# Antibody substitutions on a helical face of a tail assembly chaperone

The surface covered by this antibody Fv was a largely helical face of its target, a tail assembly chaperone, where nonpolar side chains lay among charged ones. All structures were computed, as was every judgement that binding rose, fell or held steady; nothing was measured.

Target sequence: MSKVKFSLDPKPTFIAPVPIPLHGGGSAEVKFTFKHMPKDDLDAFLKGVGELSDREAIMSVAAGWELDDAFNDENVQRLLQNYLGAGPTVVRVYMEQITQARLGN

Starting Fv: VH: EVQLVQSGAEVKKPGASVKVSCKASGYLIILFNMHWVRQAPGQGLEWIGYINTFFGTTTYRRKFQGRVTMTADTSTSTVYMELSSLRSEDTAVYYCARSPMALPVLDYWGQGTLVTVSS VL: DVQVTQSPSSLSASVGDRVTITCRSSQSLLNDDGLNVLSWYLHKPGKAPQLLIYEASTRASGVPDRFSGSGSGTDFTLTISSLQPEDFATYYCQQSYDTIYTFGQGTKVEIK

Modelled complex:
Amino acid sequence: MSKVKFSLDPKPTFIAPVPIPLHGGGSAEVKFTFKHMPKDDLDAFLKGVGELSDREAIMSVAAGWELDDAFNDENVQRLLQNYLGAGPTVVRVYMEQITQARLGN
Amino acid sequence: EVQLVQSGAEVKKPGASVKVSCKASGYLIILFNMHWVRQAPGQGLEWIGYINTFFGTTTYRRKFQGRVTMTADTSTSTVYMELSSLRSEDTAVYYCARSPMALPVLDYWGQGTLVTVSS
Amino acid sequence: DVQVTQSPSSLSASVGDRVTITCRSSQSLLNDDGLNVLSWYLHKPGKAPQLLIYEASTRASGVPDRFSGSGSGTDFTLTISSLQPEDFATYYCQQSYDTIYTFGQGTKVEIK
């Protein structure tokens, strides 16, 4: 019998592309490294979101990105200041990935 | 800074419908539910229902089931509540209020929208 | 639906007074996590309601420490230790134990 390639212990992170909206239309895909959250950790995160800034929410769900710039508080704030659609998009992709939800079409 | 800005006052006749908007800013709306609460003149606060803005799913108080529809447009960060078959007892100030998705409290409220139903 | 009932319906008090408002639930509000899902709000005419207390006893961000909540199960209390001029308002308890939320009828706190 072939061994099933499935583990009860998922990797601590996963990568997903985030389509950052650009000035003038279109988007640029930036791969983010997101944190796996077990259900209890996700519930705690969603309970506490009222106390978080947009930057703090992103730093809670993501551990890195493919950009040459270091992934840290300062550069995440730079992203949010310069690309107003970035925050909602990063968090939407995270929520879709961790809940496996898809928007229509 | 968290803000919930609602559309302006409405005057309606019995039998009509009203659609109130609530535009959110200063936070990531898909991490929060949006509730609607009303207060009729001389009355207390009355909860109507909420929408989960990520899934688009709704929960309504039974007395409003069939007359209320809540929708969210996350691209504009705006939530809507439509109340149909209006009666004079629907005259009230209508508030939107957010809750963290897993903490059932109403931590920020809109300024309110007066809806007047008169013949 | 879970009902919550406040007492008193109104009261008169002076600045500096200690004020106590009670909220009684038709069933226990203690959830499976051991938390009481009961909140308190302040509402002034012409203004939006303001969250004061959640989970029976946790003060919301920016709420002065003269406001405190207590109680468990079916009986809850909001206390204002020293009433200030800005505290004259109507106060509501609200249960959120189930998918359906309900408010108490309100307690109006008036200046004596």

HC and LC mark the binder's heavy and light chains, each numbered sequentially rather than by an antibody scheme.

## 1. HC P100L

The predicted outcome of HC P100L for engagement of the target was a large loss. In the starting design, this CDR-H3 proline only grazed target L46, K47, V49 and G50, yet with leucine the antibody could not be placed reliably. Proline restricts the backbone, so its contribution may have been to shape the loop. The starting design was kept.

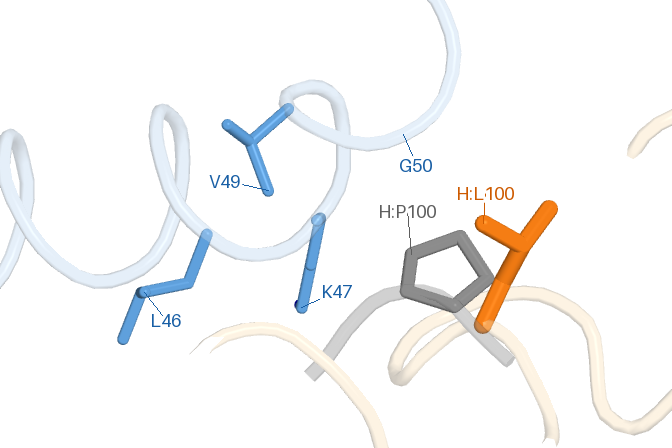
HC P100L, with the old side chain in gray, the new one in orange and target L46, K47, V49 and G50 in blue. Dashes in these pictures mark polar contacts in a single prediction; the text goes by what most predictions agree on, which may be fewer bonds.

## 2. HC L28Y

With HC L28Y, modelled binding deteriorated sharply relative to the starting design. The CDR-H1 leucine had nestled against target D54, G87, P88 and V91, whereas the tyrosine candidate had no dependable binding geometry. A long, rigid ring may not have fitted the leucine's space, and it was discarded.

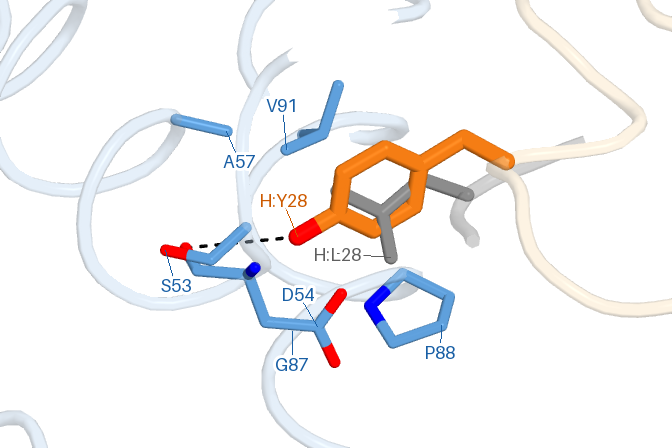
HC L28Y among target S53, D54, A57, G87, P88 and V91.

## 3. HC P100N

Computed against the starting design, HC P100N was strongly negative for binding. The proline's light contacts around target L46 and G50 again gave way to an uncertain complex. Polar and nonpolar replacements had fared alike, which pointed to loss of the proline ring as the shared problem. Proline stayed.

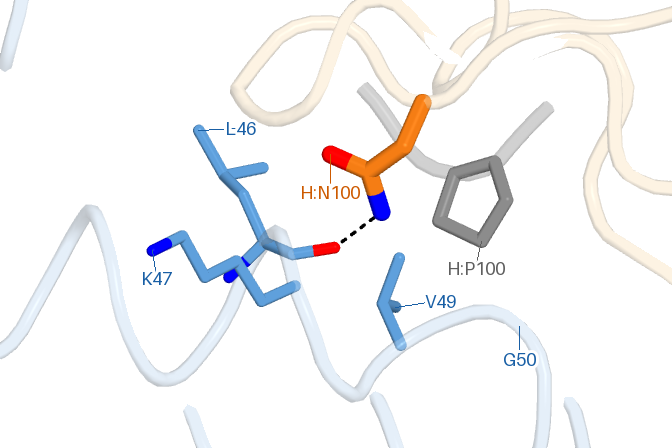
HC P100N beside target L46, K47, V49 and G50.

## 4. HC L31V + HC F32I

Predicted affinity after HC L31V + HC F32I stood far below that of the starting design. In CDR-H1, HC L31 had packed against target F45, V49, V91 and M95, and HC F32 against target V49 and G50. No trustworthy arrangement emerged for the candidate, which was dropped. Both replacements were hydrophobic but smaller and beta-branched, so reach and shape may have mattered, though neither substitution could be blamed individually.

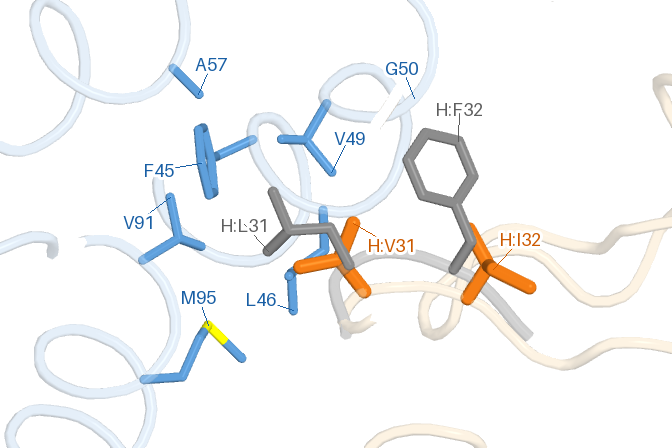
HC L31V + HC F32I with target residues including F45, V49, G50, V91 and M95.

## 5. HC F54N

The modelled grip of the HC F54N candidate on the target loosened greatly. The CDR-H2 phenylalanine had rested on target M95, E96 and A101; with asparagine, the antibody's position became uncertain. A small polar amide probably could not replace the ring's broad nonpolar surface, and phenylalanine was retained.

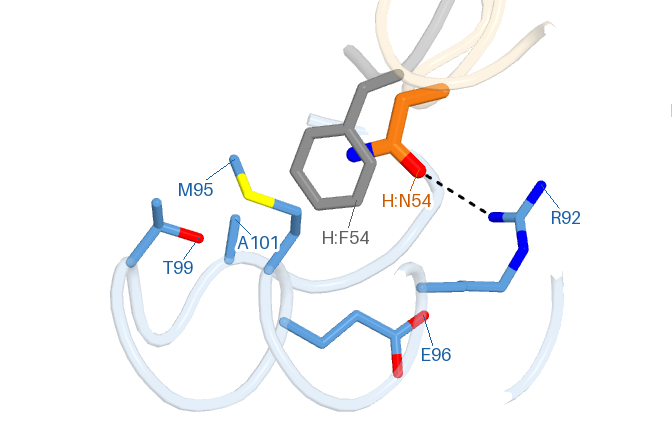
HC F54N near target R92, M95, E96, T99 and A101.

## 6. HC F32M

For HC F32M, the predicted outcome was a large loss of engagement, so the starting design remained in place. The CDR-H1 ring had covered target V49 and G50, but methionine yielded no convincing complex. Glycine leaves the helix backbone exposed, and a flat ring may have suited that surface better than a flexible chain.

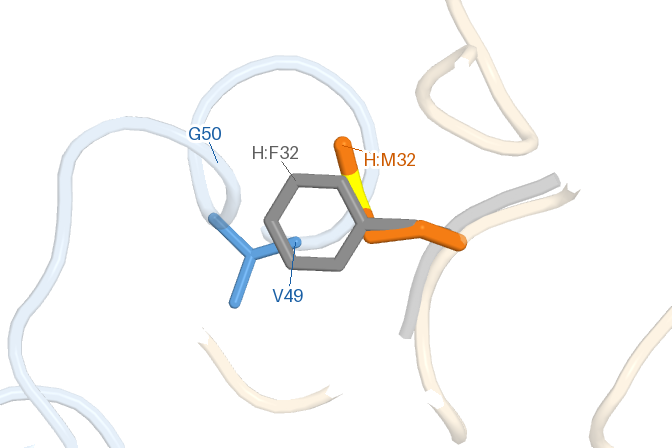
HC F32M beside target V49 and G50.

## 7. HC L28N

With HC L28N, expected binding deteriorated severely against the starting design. Leucine's packing around target P88 and V91 was replaced by a model too uncertain to interpret, and the substitution was set aside. Together with the tyrosine result, this suggested a CDR-H1 site suited to a medium-sized aliphatic side chain.

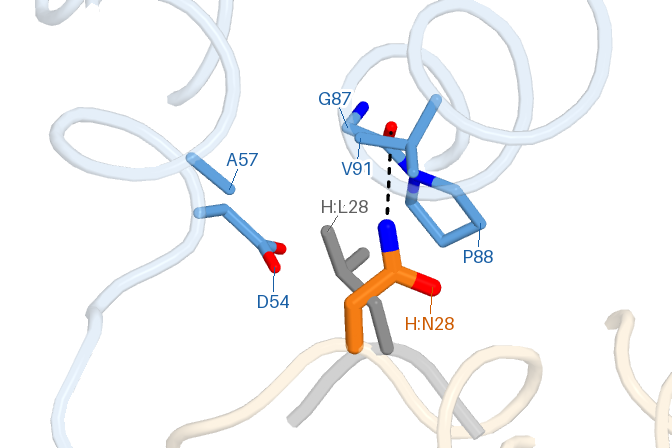
HC L28N among target D54, A57, G87, P88 and V91.

## 8. HC L31I + HC F54L

The computed comparison of HC L31I + HC F54L with the starting design was strongly negative for binding. The original CDR-H1 and CDR-H2 residues had both leaned on target M95, while the candidate could not be positioned with confidence. Shifted branching, loss of the ring or both may have spoiled the fit despite the conserved hydrophobicity. Neither substitution was kept.

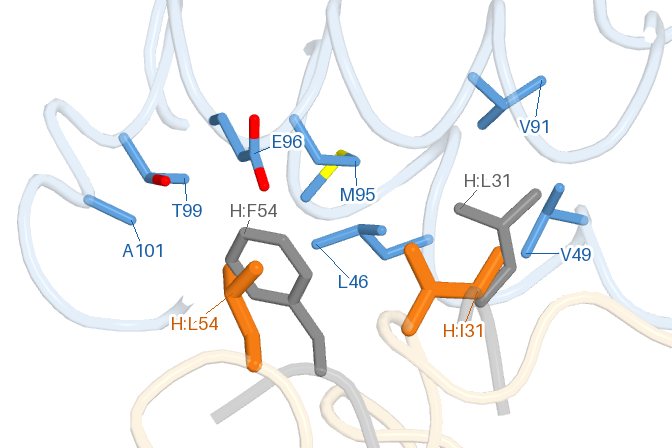
HC L31I + HC F54L with target residues including V49, V91, M95, E96 and A101.

## 9. LC L35E

Predicted affinity after LC L35E stood above that of the starting design. The CDR-L1 leucine had merely brushed target K47, whereas glutamate formed a salt bridge with it. That lysine already paired with LC E55 of CDR-L2 in the starting design, and further negative charge nearby plausibly complemented it better than leucine did. This candidate became the best design so far.

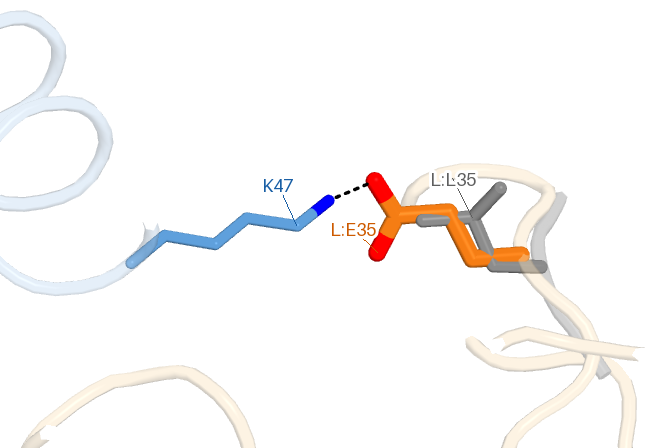
LC L35E beside target K47.

## 10. HC Y27D

The predicted grip of the HC Y27D candidate loosened compared with the best design so far. The CDR-H1 tyrosine had made glancing contact with target D54, and aspartate made no lasting contact with the target. Repulsion between the acidic side chains was one possible cause, and lost support for the loop another. Tyrosine stayed.

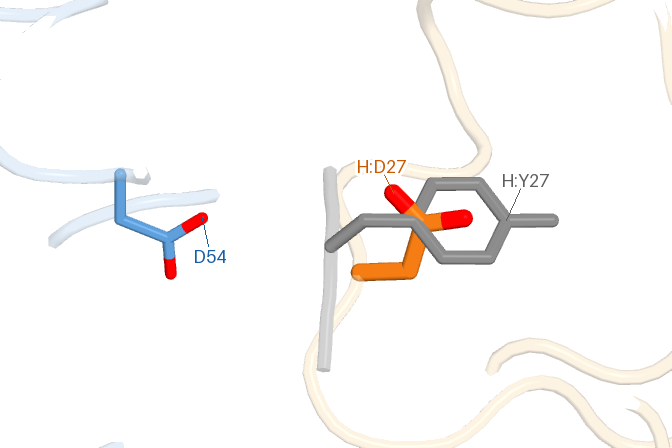
HC Y27D near target D54.

## 11. HC R98L

The modelled outcome of HC R98L was a large loss of engagement, and the best design so far was unchanged. Arginine, at the base of CDR-H3, had only skimmed target G50, yet leucine left the binding mode unresolved. So faint a contact did not explain the loss; an arginine here often braces the loop, and may have done so in this antibody.

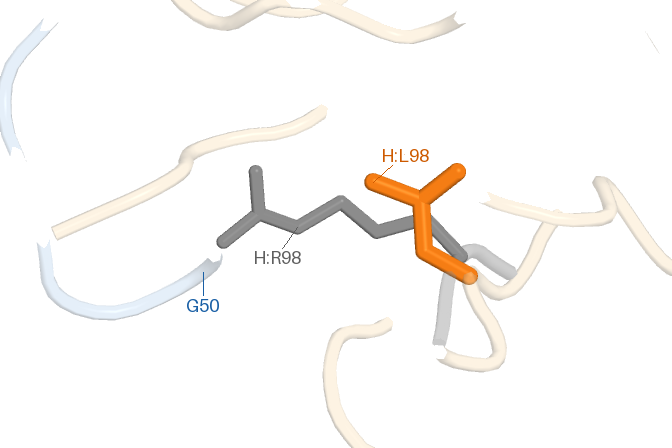
HC R98L near target G50.

## 12. HC F55L + LC I100P

With HC F55L + LC I100P, predicted binding improved on the best design so far. In CDR-H2, phenylalanine had lightly touched target T99 and A101, and leucine was similarly peripheral beside target A101 and L103. In CDR-L3, neither isoleucine nor proline held a steady contact with the target. The contacts did not account for the gain, and neither substitution was tested alone. Both were carried forward alongside LC L35E.

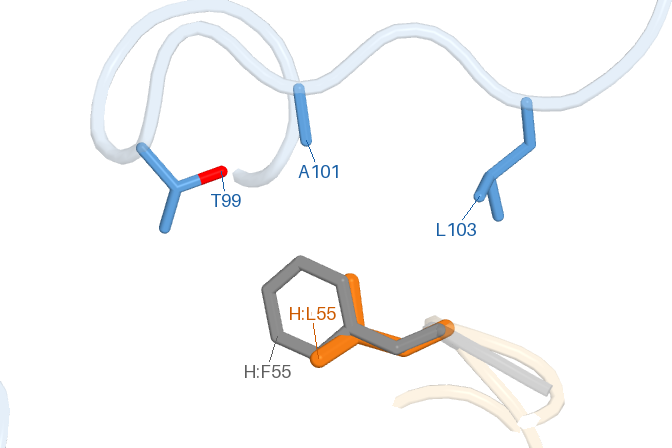
HC F55L near target T99, A101 and L103.

## 13. HC I29F

Computed against the best design so far, HC I29F was positive for binding and was carried forward. Neither residue at this CDR-H1 position made persistent contact with the target, so the contacts offered no explanation. Phenylalanine here commonly packs into the antibody's own domain, and it may have steadied the neighbouring residues that faced the target.

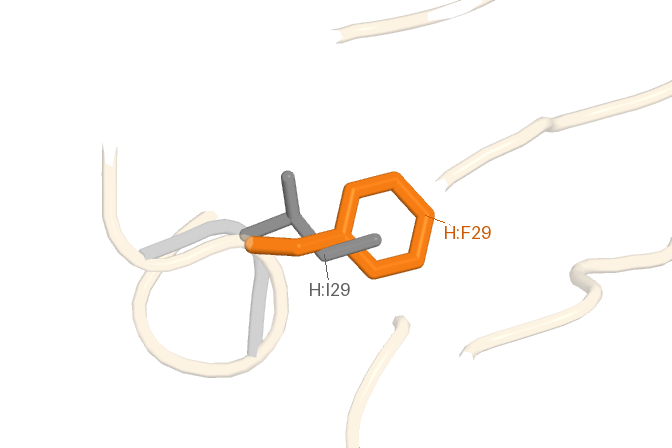
HC I29F, with no target residue close enough to be drawn.

## 14. HC P100V

Expected affinity after HC P100V stood far below that of the best design so far. Valine packed against target K47, which proline had only grazed. Further along CDR-H3, however, HC M101 and HC A102 lost their packing on target L46, and the backbone hydrogen bond between HC A102 and target L46 disappeared. Like the leucine and asparagine results, this was consistent with proline holding the loop in shape, and it was retained.

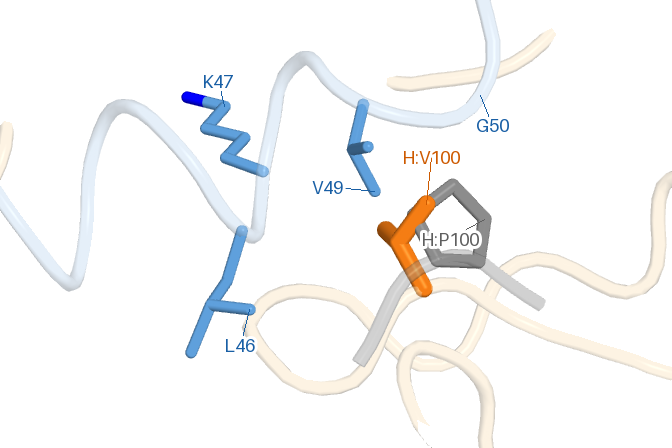
HC P100V beside target L46, K47, V49 and G50.

## 15. HC M101W

The computed grip of the HC M101W candidate loosened greatly relative to the best design so far. The CDR-H3 methionine had lain against target L46. Tryptophan kept that contact and also reached target M95, but the backbone hydrogen bond between HC A102 and target L46 was lost. The bulky ring may have displaced the loop at a cost greater than its added packing was worth. It was not adopted.

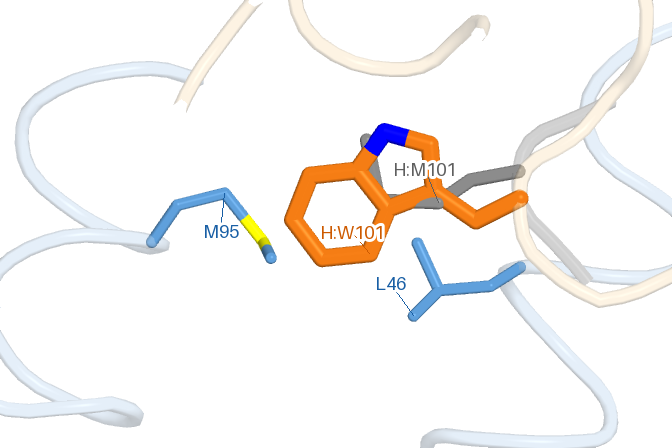
HC M101W with target L46 and M95.

## 16. HC F32R + HC F54R

The predicted outcome of HC F32R + HC F54R was a large loss against the best design so far. The CDR-H1 ring had covered target V49 and G50, and the CDR-H2 ring target M95 and E96; with arginines, no reliable complex was obtained. Any attraction to nearby target glutamates apparently failed to make up for the aromatic packing. The individual effects could not be separated, and both substitutions were discarded.

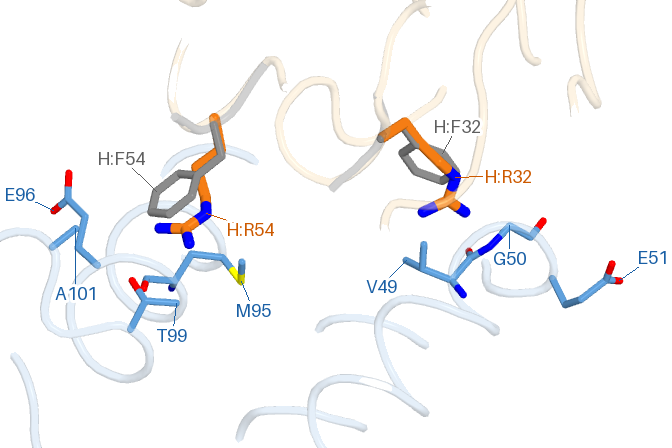
HC F32R + HC F54R laid onto the earlier design's pose, with target V49, G50, E51, M95, E96, T99 and A101.

## The best design and what the target favors

Candidate 13 was the best design overall, carrying HC I29F + HC F55L + LC L35E + LC I100P. Its predicted binding was far better than that of the starting design, and its interface was modelled with confidence.

Final Fv: VH: EVQLVQSGAEVKKPGASVKVSCKASGYLFILFNMHWVRQAPGQGLEWIGYINTFLGTTTYRRKFQGRVTMTADTSTSTVYMELSSLRSEDTAVYYCARSPMALPVLDYWGQGTLVTVSS VL: DVQVTQSPSSLSASVGDRVTITCRSSQSLLNDDGENVLSWYLHKPGKAPQLLIYEASTRASGVPDRFSGSGSGTDFTLTISSLQPEDFATYYCQQSYDTPYTFGQGTKVEIK

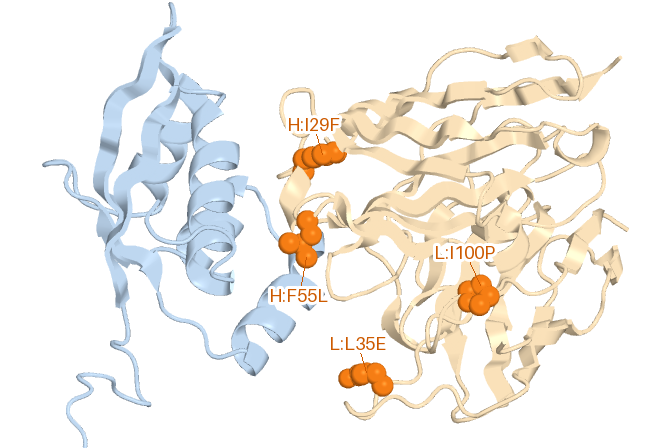
The whole final complex, with the target in pale blue, the binder in pale orange and side chains that differ from the start as orange spheres.

The predictions favored closely fitted hydrophobic side chains across the target's helices. Leucine at HC 28, isoleucine at HC 30 and leucine at HC 31 gathered around target V91. Phenylalanine was preferred at HC 32, over target V49 and G50, and at HC 54, against target M95 and E96.

In CDR-H3, they favored arginine at HC 98, proline at HC 100 and methionine at HC 101, with the HC A102 backbone hydrogen-bonded to target L46. Target K47 suited packing from HC A102 and HC L103 together with acidic light-chain partners. LC E55 supplied a salt bridge, and glutamate was preferred to leucine at LC 35, although its own bridge was not among the final model's main contacts. Outside the central interface, the predictions favored tyrosine over aspartate at HC 27, phenylalanine at HC 29, and HC L55 with LC P100 as a pair.

They argued against putting polar or charged residues at the hydrophobic positions tested, treating nonpolar side chains as interchangeable, and gaining a side-chain contact at the expense of the CDR-H3 backbone hydrogen bond.